# Changing a nanobody against a MoaD family protein

The nanobody covers a surface of loops and helical segments on its target, a MoaD family protein from Methanomicrobiales. The patch combines acidic glutamates, a pair of hydrophobic isoleucines and exposed backbone that offers hydrogen bonds.

Target sequence: MMITIRAFARFREILGSETTGEVPEGTTLAALIEEIARKNPKMKASLYDDDGTMRRYIILMQNKKRVNHSEVESIILNDGDEIALYPPVAGG

Starting nanobody: DVQLVESGGGLVQAGGSLRLSCAASGFTDDRYVEYWGRQAPGKGREWVSGINQRSGGAAYASSVKGRFTISRDNAKNTLYLQMNNLKPEDTALYYCARVDPPRGRPPKNYWGQGTQVTVSS

Backbone model:
Amino acid sequence: MMITIRAFARFREILGSETTGEVPEGTTLAALIEEIARKNPKMKASLYDDDGTMRRYIILMQNKKRVNHSEVESIILNDGDEIALYPPVAGG
Amino acid sequence: DVQLVESGGGLVQAGGSLRLSCAASGFTDDRYVEYWGRQAPGKGREWVSGINQRSGGAAYASSVKGRFTISRDNAKNTLYLQMNNLKPEDTALYYCARVDPPRGRPPKNYWGQGTQVTVSS
């Protein structure tokens, strides 16, 4: 199934603004984010703390709706889903 | 053998409630995500709700949030979906599924055959 990944602010500089890719049916949102981090060490450092937990102020959107970090392991992606990644709004 | 068997579907009037069950057997691992999906006639599959076995964290599609509740009885190895305030748009074949997490390979999906839910207006 096809997923669109959009990255904003400093994440855009690392990943590009938009990437489309194919993932197996049944892929969780958590697994998608983990795969992004696995393929790109700078994204891994930006998304996760040293203990492997997602950094608290990262904003995740699924189809333009915000997703709580506690939900990512329980959300299964649909074909055509758009996932957006925003870094913390800390002004720098 | 690995099996997922849904039950509890039926015909119900709009505004009514149903509780779906999904009995699981043959699984030997507690590291998985369970979910309910649905497929309306002539439409693609839509994820409805999921629950992570390890954390117990639940998530819902926006179209059902506040009306549906996913839960699990670990002793019975059974997944439930409580559906309240049903709408004609909820009419679909509802199926449960389990996803084993990847270990250097694509995730493995297991599917039930589904149980029909029909909501009359």
């Amino acid at each position: 199934m096809m997923i669109t990944i959009r990255a904003f602010a400093r994440f855009r500089e690392i990943l590009g603004s938009e990437t489309t890719g194919e993932v197996p049916e049944g892929t969780t949102l958590a697994a998608l984010i983990e795969e992004i981090a696995r393929k790109n060490p700078k994204m891994k450092a930006s998304l996760y703390d040293d203990d492997g937990t997602m950094r608290r102020y990262i904003i995740l959107m699924q189809n333009k709706k915000r997703v709580n970090h506690s939900e990512v392991e329980s959300i299964i992606l649909n074909d055509g889903d758009e996932i957006a990644l925003y870094p913390p709004v800390a002004g720098g | 053998d690995v099996q997922l068997v849904e039950s509890g579907g039926g015909l119900v009037q709009a505004g009514g409630s149903l509780r779906l069950s999904c009995a699981a057997s043959g699984f030997t691992d507690d590291r998985y995500v369970e979910y309910w999906g649905r497929q309306a006639p002539g439409k693609g599959r839509e994820w409805v709700s999921g629950i992570n076995q390890r954390s117990g964290g639940a998530a819902y599609a926006s179209s059902v949030k506040g009306r549906f509740t996913i839960s699990r009885d670990n002793a019975k190895n059974t997944l439930y979906l409580q559906m309240n305030n049903l709408k004609p748009e909820d009419t679909a074949l509802y199926y449960c599924a389990r996803v084993d997490p990847p270990r250097g390979r694509p995730p493995k999906n297991y599917w039930g055959q589904g149980t029909q839910v029909t909501v009359s207006s």

All structures and binding outcomes here come from computation, not measurement. Residues are numbered sequentially along each chain, without an antibody numbering scheme.

At the start, the binder's CDR3 lies along the target loop P24 to G26, where framework residues R45 and W111 also meet target E25. CDR2 covers target E71, S74 and I75, while binder Y35 and W47 rest against target I76. Each mutant is compared with the working design, the best sequence up to that point.

## P102R

P102R is predicted to improve binding greatly. Neither proline nor arginine at this CDR3 position keeps a steady contact with the target, but neighboring binder residues gain some: R103 forms a salt bridge with target E34, and P107 settles against target G26. Proline restricts the backbone, so replacing it may let the loop take a more suitable shape. The change enters the working design.

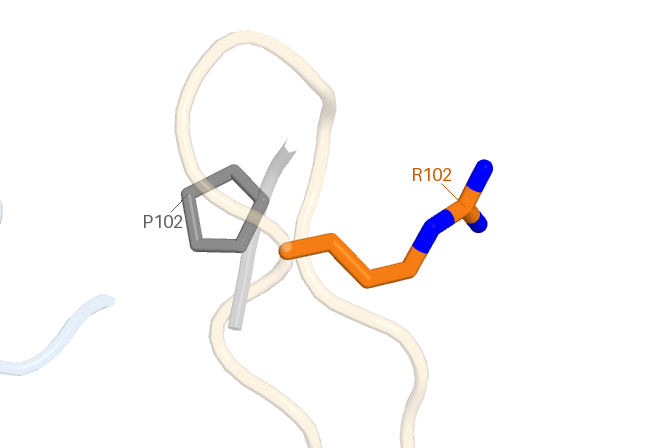
P102R, with no target residue near enough to draw; close-ups show the old side chain in gray, the new one in orange and target residues in blue. Each close-up shows one of several predicted models, with close polar atoms joined by dashes; a bond that most other predictions lack is treated as absent in the text.

## Y35K, S55G, G57E and V99L

Together, Y35K, S55G, G57E and V99L are computed to be highly unfavorable. In the working design, Y35 lies against target I76, S55 grazes target E73, G57 makes a backbone hydrogen bond to target S74, and V99 meets target G26. The mutant cannot be placed reliably, so its contacts are unknown. A charged lysine beside isoleucine is one plausible cost, but no single change can be blamed.

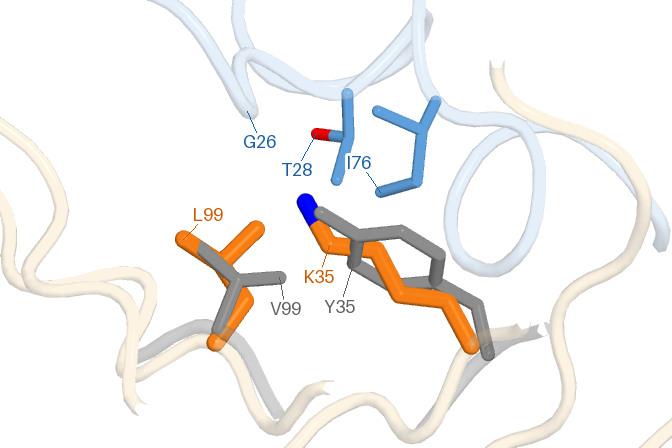
V99L and Y35K with target G26, T28 and I76.

## I51L, V99L, R103W and P107V

The combination of I51L, V99L, R103W and P107V is predicted to impair binding severely. Binder I51 only brushes target S74, but the other three hold CDR3 against target P24, G26 and E34. No dependable arrangement emerges for the mutant. Tryptophan cannot preserve the salt bridge to target E34, which may be part of the reason.

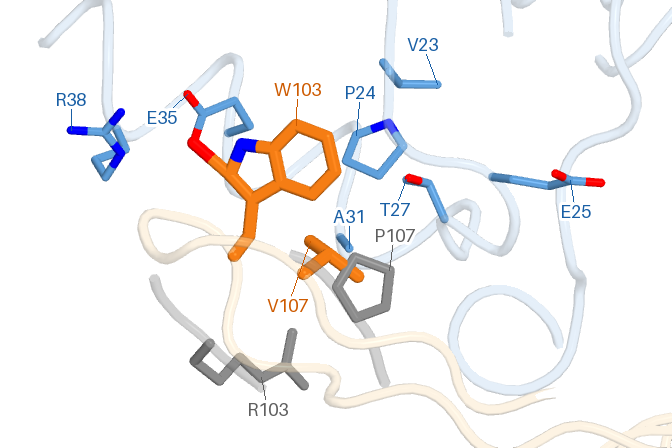
R103W and P107V with target residues including P24, E25, E35 and R38.

## V99Q

V99Q is computed to be unfavorable. Valine in CDR3 sits against target G26, whereas glutamine hydrogen-bonds to that residue's backbone. Meanwhile, the salt bridge from binder R103 to target E34 disappears. The new bond apparently does not repay the lost contacts, a reason always to look beyond the changed position.

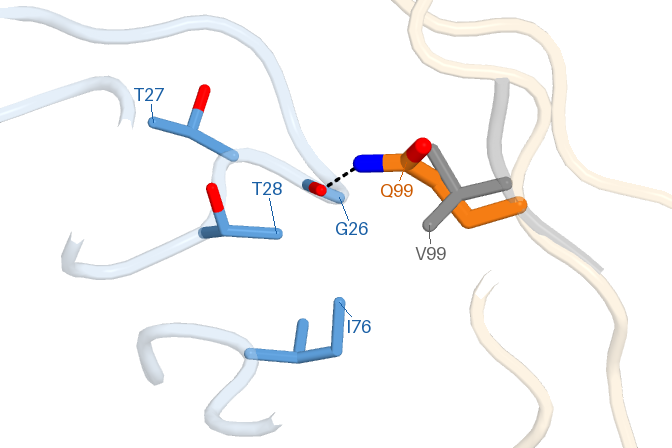
V99Q with target G26, T27, T28 and I76.

## Y35F

Although conservative, Y35F is predicted to impair binding. This CDR1 ring still contacts target I76, and binder V99 now reaches I76 too, so the contacts do not explain the loss. The result suggests that tyrosine's hydroxyl contributes something beyond the ring.

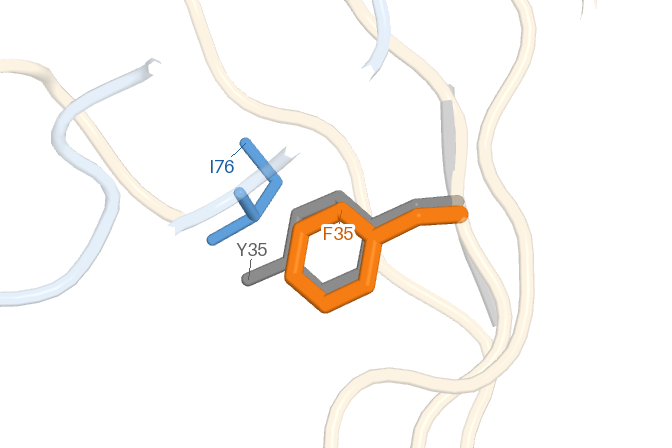
Y35F beside target I76.

## A59H

A59H is computed to be very unfavorable. The CDR2 alanine nestles among target E71, S74 and I75, and with histidine the binder's placement becomes uncertain. A space that suits a methyl group probably cannot take an imidazole ring.

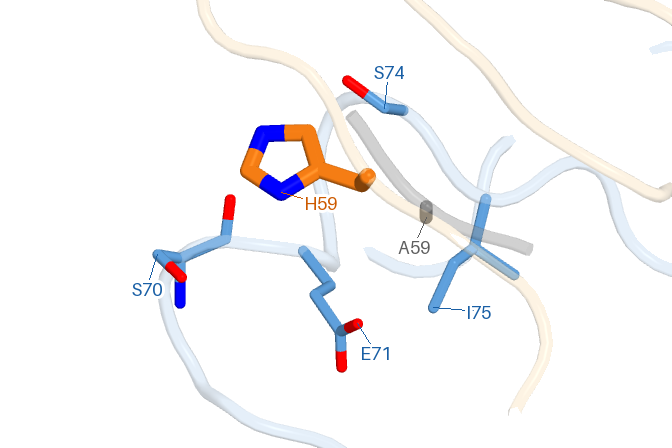
A59H with target S70, E71, S74 and I75.

## Y35D

Y35D is predicted to impair binding sharply. It removes the ring that covers target I76, and no trustworthy complex results. Aspartate is short, charged and costly to remove from water, making it a poor partner for isoleucine. The milder loss with phenylalanine suggests that the ring supplies much of this position's value.

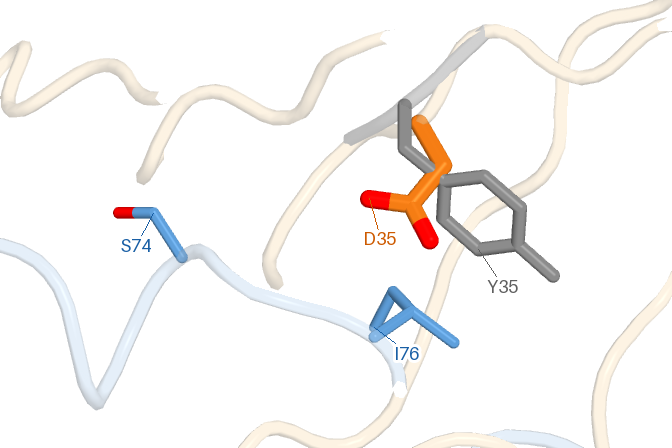
Y35D laid onto the earlier design's pose, with target S74 and I76.

## N52S, A58I, R103P and N109E

As a group, N52S, A58I, R103P and N109E are computed to be strongly unfavorable. Beforehand, binder N52 and N109 hydrogen-bond to target S74 and E25, A58 skims target E71 and S74, and R103 pairs with target E34. The mutant's contacts cannot be read with confidence. Proline removes a positive charge and constrains CDR3, while glutamate may repel target E25, though neither effect is isolated here.

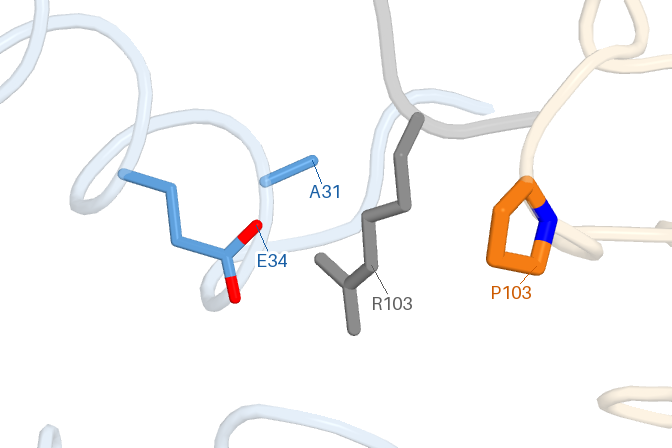
R103P laid onto the earlier design's pose, with target A31 and E34.

## N109S

N109S leaves predicted binding essentially unchanged. The CDR3 asparagine hydrogen-bonds to the backbone of target E25, while the shorter serine only just reaches E25 and G26. That bond therefore seems dispensable. The working design keeps N109.

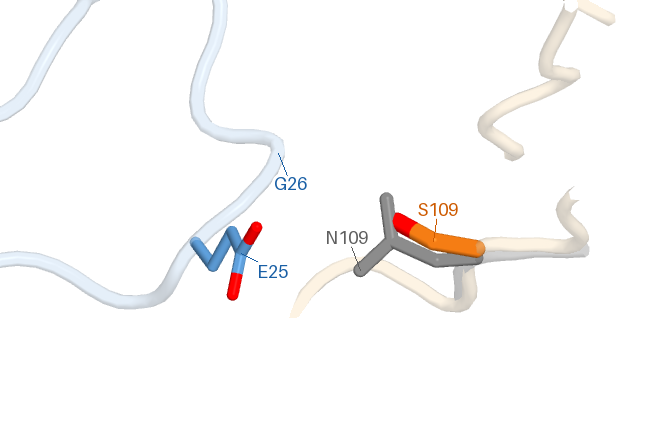
N109S with target E25 and G26.

## G50N, N52R, S55Y and N109T

Combining G50N, N52R, S55Y and N109T is predicted to impair binding greatly. The three original CDR2 residues sit by target E73 and S74, and N109 bonds to target E25. The mutant has no reliable bound position. Arginine might seem suited to an acidic surface, but three larger side chains may overcrowd CDR2.

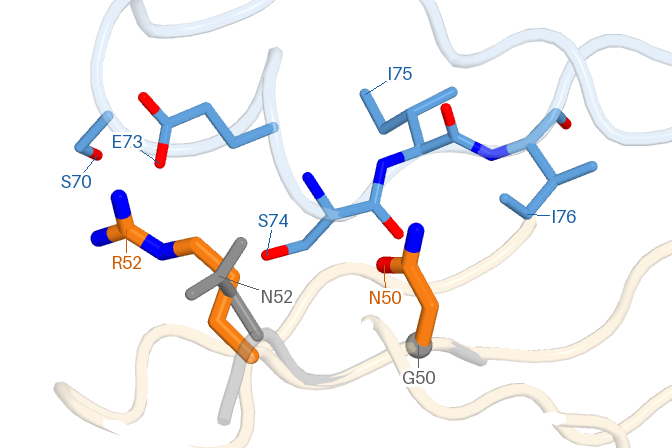
N52R and G50N laid onto the earlier design's pose, with target S70 and E73 to I76.

## G50N

On its own, G50N is computed to be highly unfavorable. The glycine makes only glancing contact with target S74, yet asparagine leaves the complex poorly defined. This change alone could account for the preceding result. Glycine may be valuable here for the room it leaves.

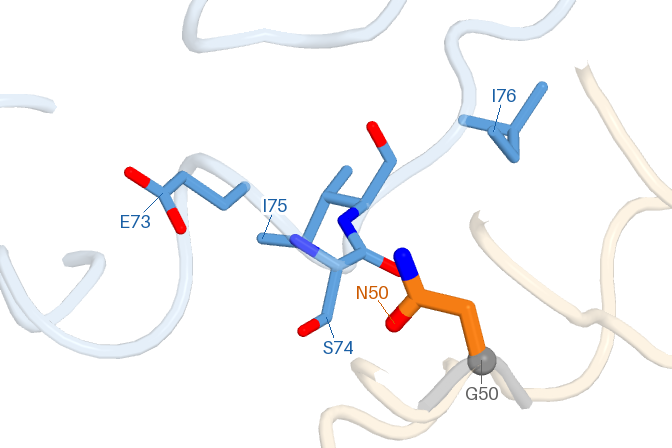
G50N laid onto the earlier design's pose, with target E73, S74, I75 and I76.

## G50T

G50T is also predicted to impair binding severely. A branched side chain replaces glycine near target S74, and again no convincing placement is found. Two different side chains giving the same result suggest that this position needs glycine's small size or its backbone freedom.

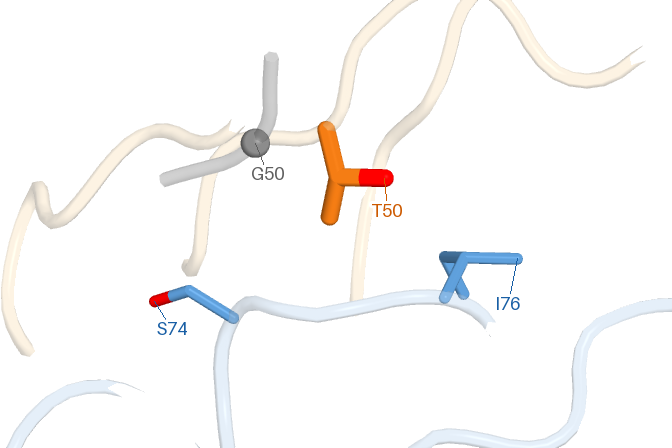
G50T with target S74 and I76.

## V33A, Y35S, N52L and R103G

The mutant carrying V33A, Y35S, N52L and R103G is computed to be very unfavorable. All four positions have partners in the working design: V33 and N52 meet target S74, Y35 meets I76, and R103 meets E34. The new geometry is uncertain, but shrinking two packing side chains while removing a salt bridge probably strips away too much at once.

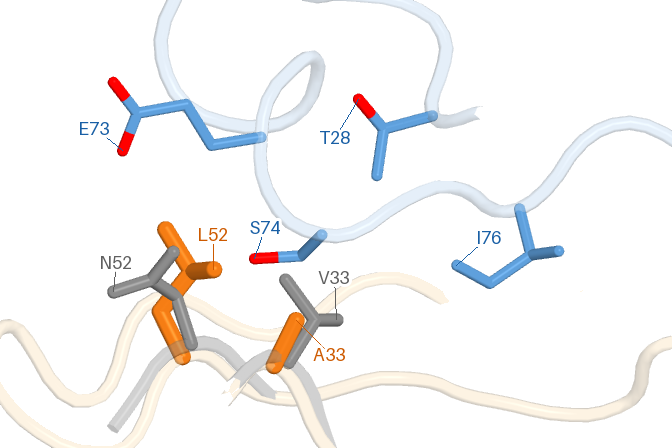
N52L and V33A laid onto the earlier design's pose, with target T28, E73, S74 and I76.

## A58V

A58V is predicted to improve binding. Like alanine, valine at this CDR2 position has only marginal contact with target E71 and S74. The gains lie elsewhere: binder V33 reaches target I76, and binder N52 hydrogen-bonds to the backbone of target E73. The branched valine may steady the local backbone and so position other residues. The change is carried forward.

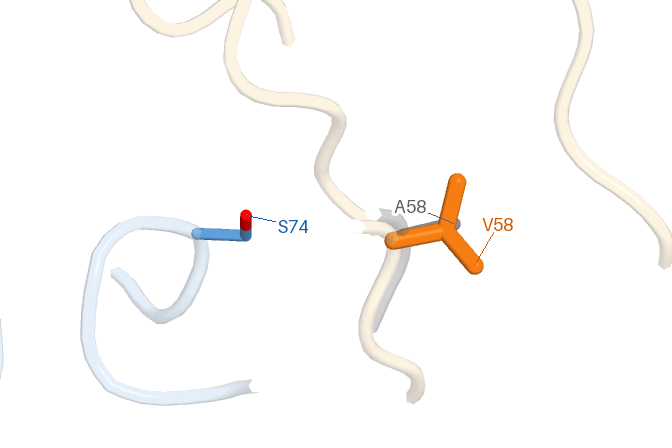
A58V beside target S74.

## P106R

P106R is computed to be unfavorable. In the working design, this CDR3 proline has no persistent target contact, and arginine merely brushes target P24. The contacts offer little explanation, though the loop may give up rigidity for little return. The working design stays as it is.

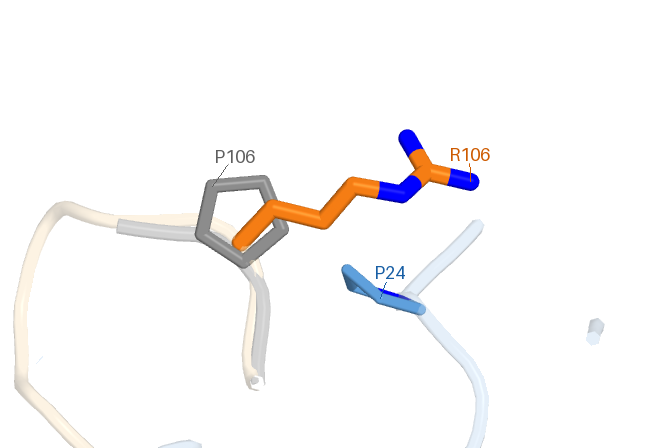
P106R beside target P24.

## D30G, N52S, P106R and N109I

Together, D30G, N52S, P106R and N109I are computed to be favorable. In CDR2, S52 keeps the packing against target E73 and the backbone hydrogen bond to target S74, but now bonds to the E73 side chain instead of its backbone. Binder R54 adds a salt bridge to that glutamate and S55 adds a hydrogen bond, surrounding its charge with suitable partners.

In CDR3, R106 now rests on target P24, and I109 trades a hydrogen bond for packing against target E25 and G26. Position 30 in CDR1 has no steady contact before or after, and binder V33 loses its contact with target I76.

No one change can take the credit. P106R is predicted to impair binding alone, so either its effect depends on its neighbors or the other changes outweigh it. All four are kept.

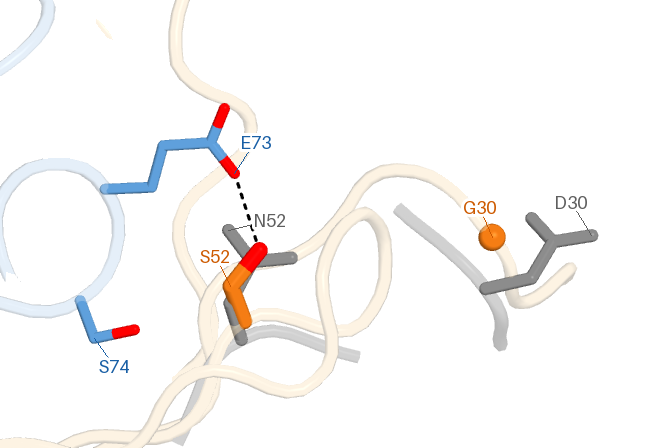
N52S and D30G with target E73 and S74.

## The resulting design

The best design carries D30G, N52S, A58V, P102R, P106R and N109I. It is predicted to bind far better than the start, and its interface is modelled with confidence.

Final sequence: DVQLVESGGGLVQAGGSLRLSCAASGFTDGRYVEYWGRQAPGKGREWVSGISQRSGGVAYASSVKGRFTISRDNAKNTLYLQMNNLKPEDTALYYCARVDPRRGRRPKIYWGQGTQVTVSS

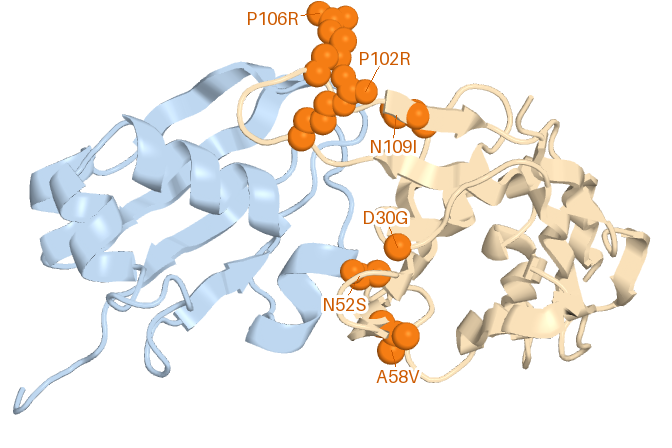
The whole final complex, with the target in pale blue, the binder in pale orange and side chains that differ from the start as orange spheres.

## What this target wants from a binder

The predictions favor aromatic cover for target I75 and I76, supplied by binder Y35 and W47, with tyrosine preferred over phenylalanine at 35. Near target S74, they favor small residues at binder G50 and A59, valine at 58, and backbone hydrogen bonds from positions 52 and 57.

In the favored design, target glutamates meet positive or hydrogen-bonding partners: E25 pairs with binder R45, E34 with R103, and E73 with S52, R54 and S55. Binder V99, R106, P107, I109 and W111 cover the target loop P24 to G26, and arginine is preferred over proline at binder position 102, probably for loop shape.

The predictions argue against larger side chains at binder positions 50 and 59, charge at 35 and glutamine at 99. Every mutant that loses the R103 salt bridge also fares worse, although none tests that loss alone.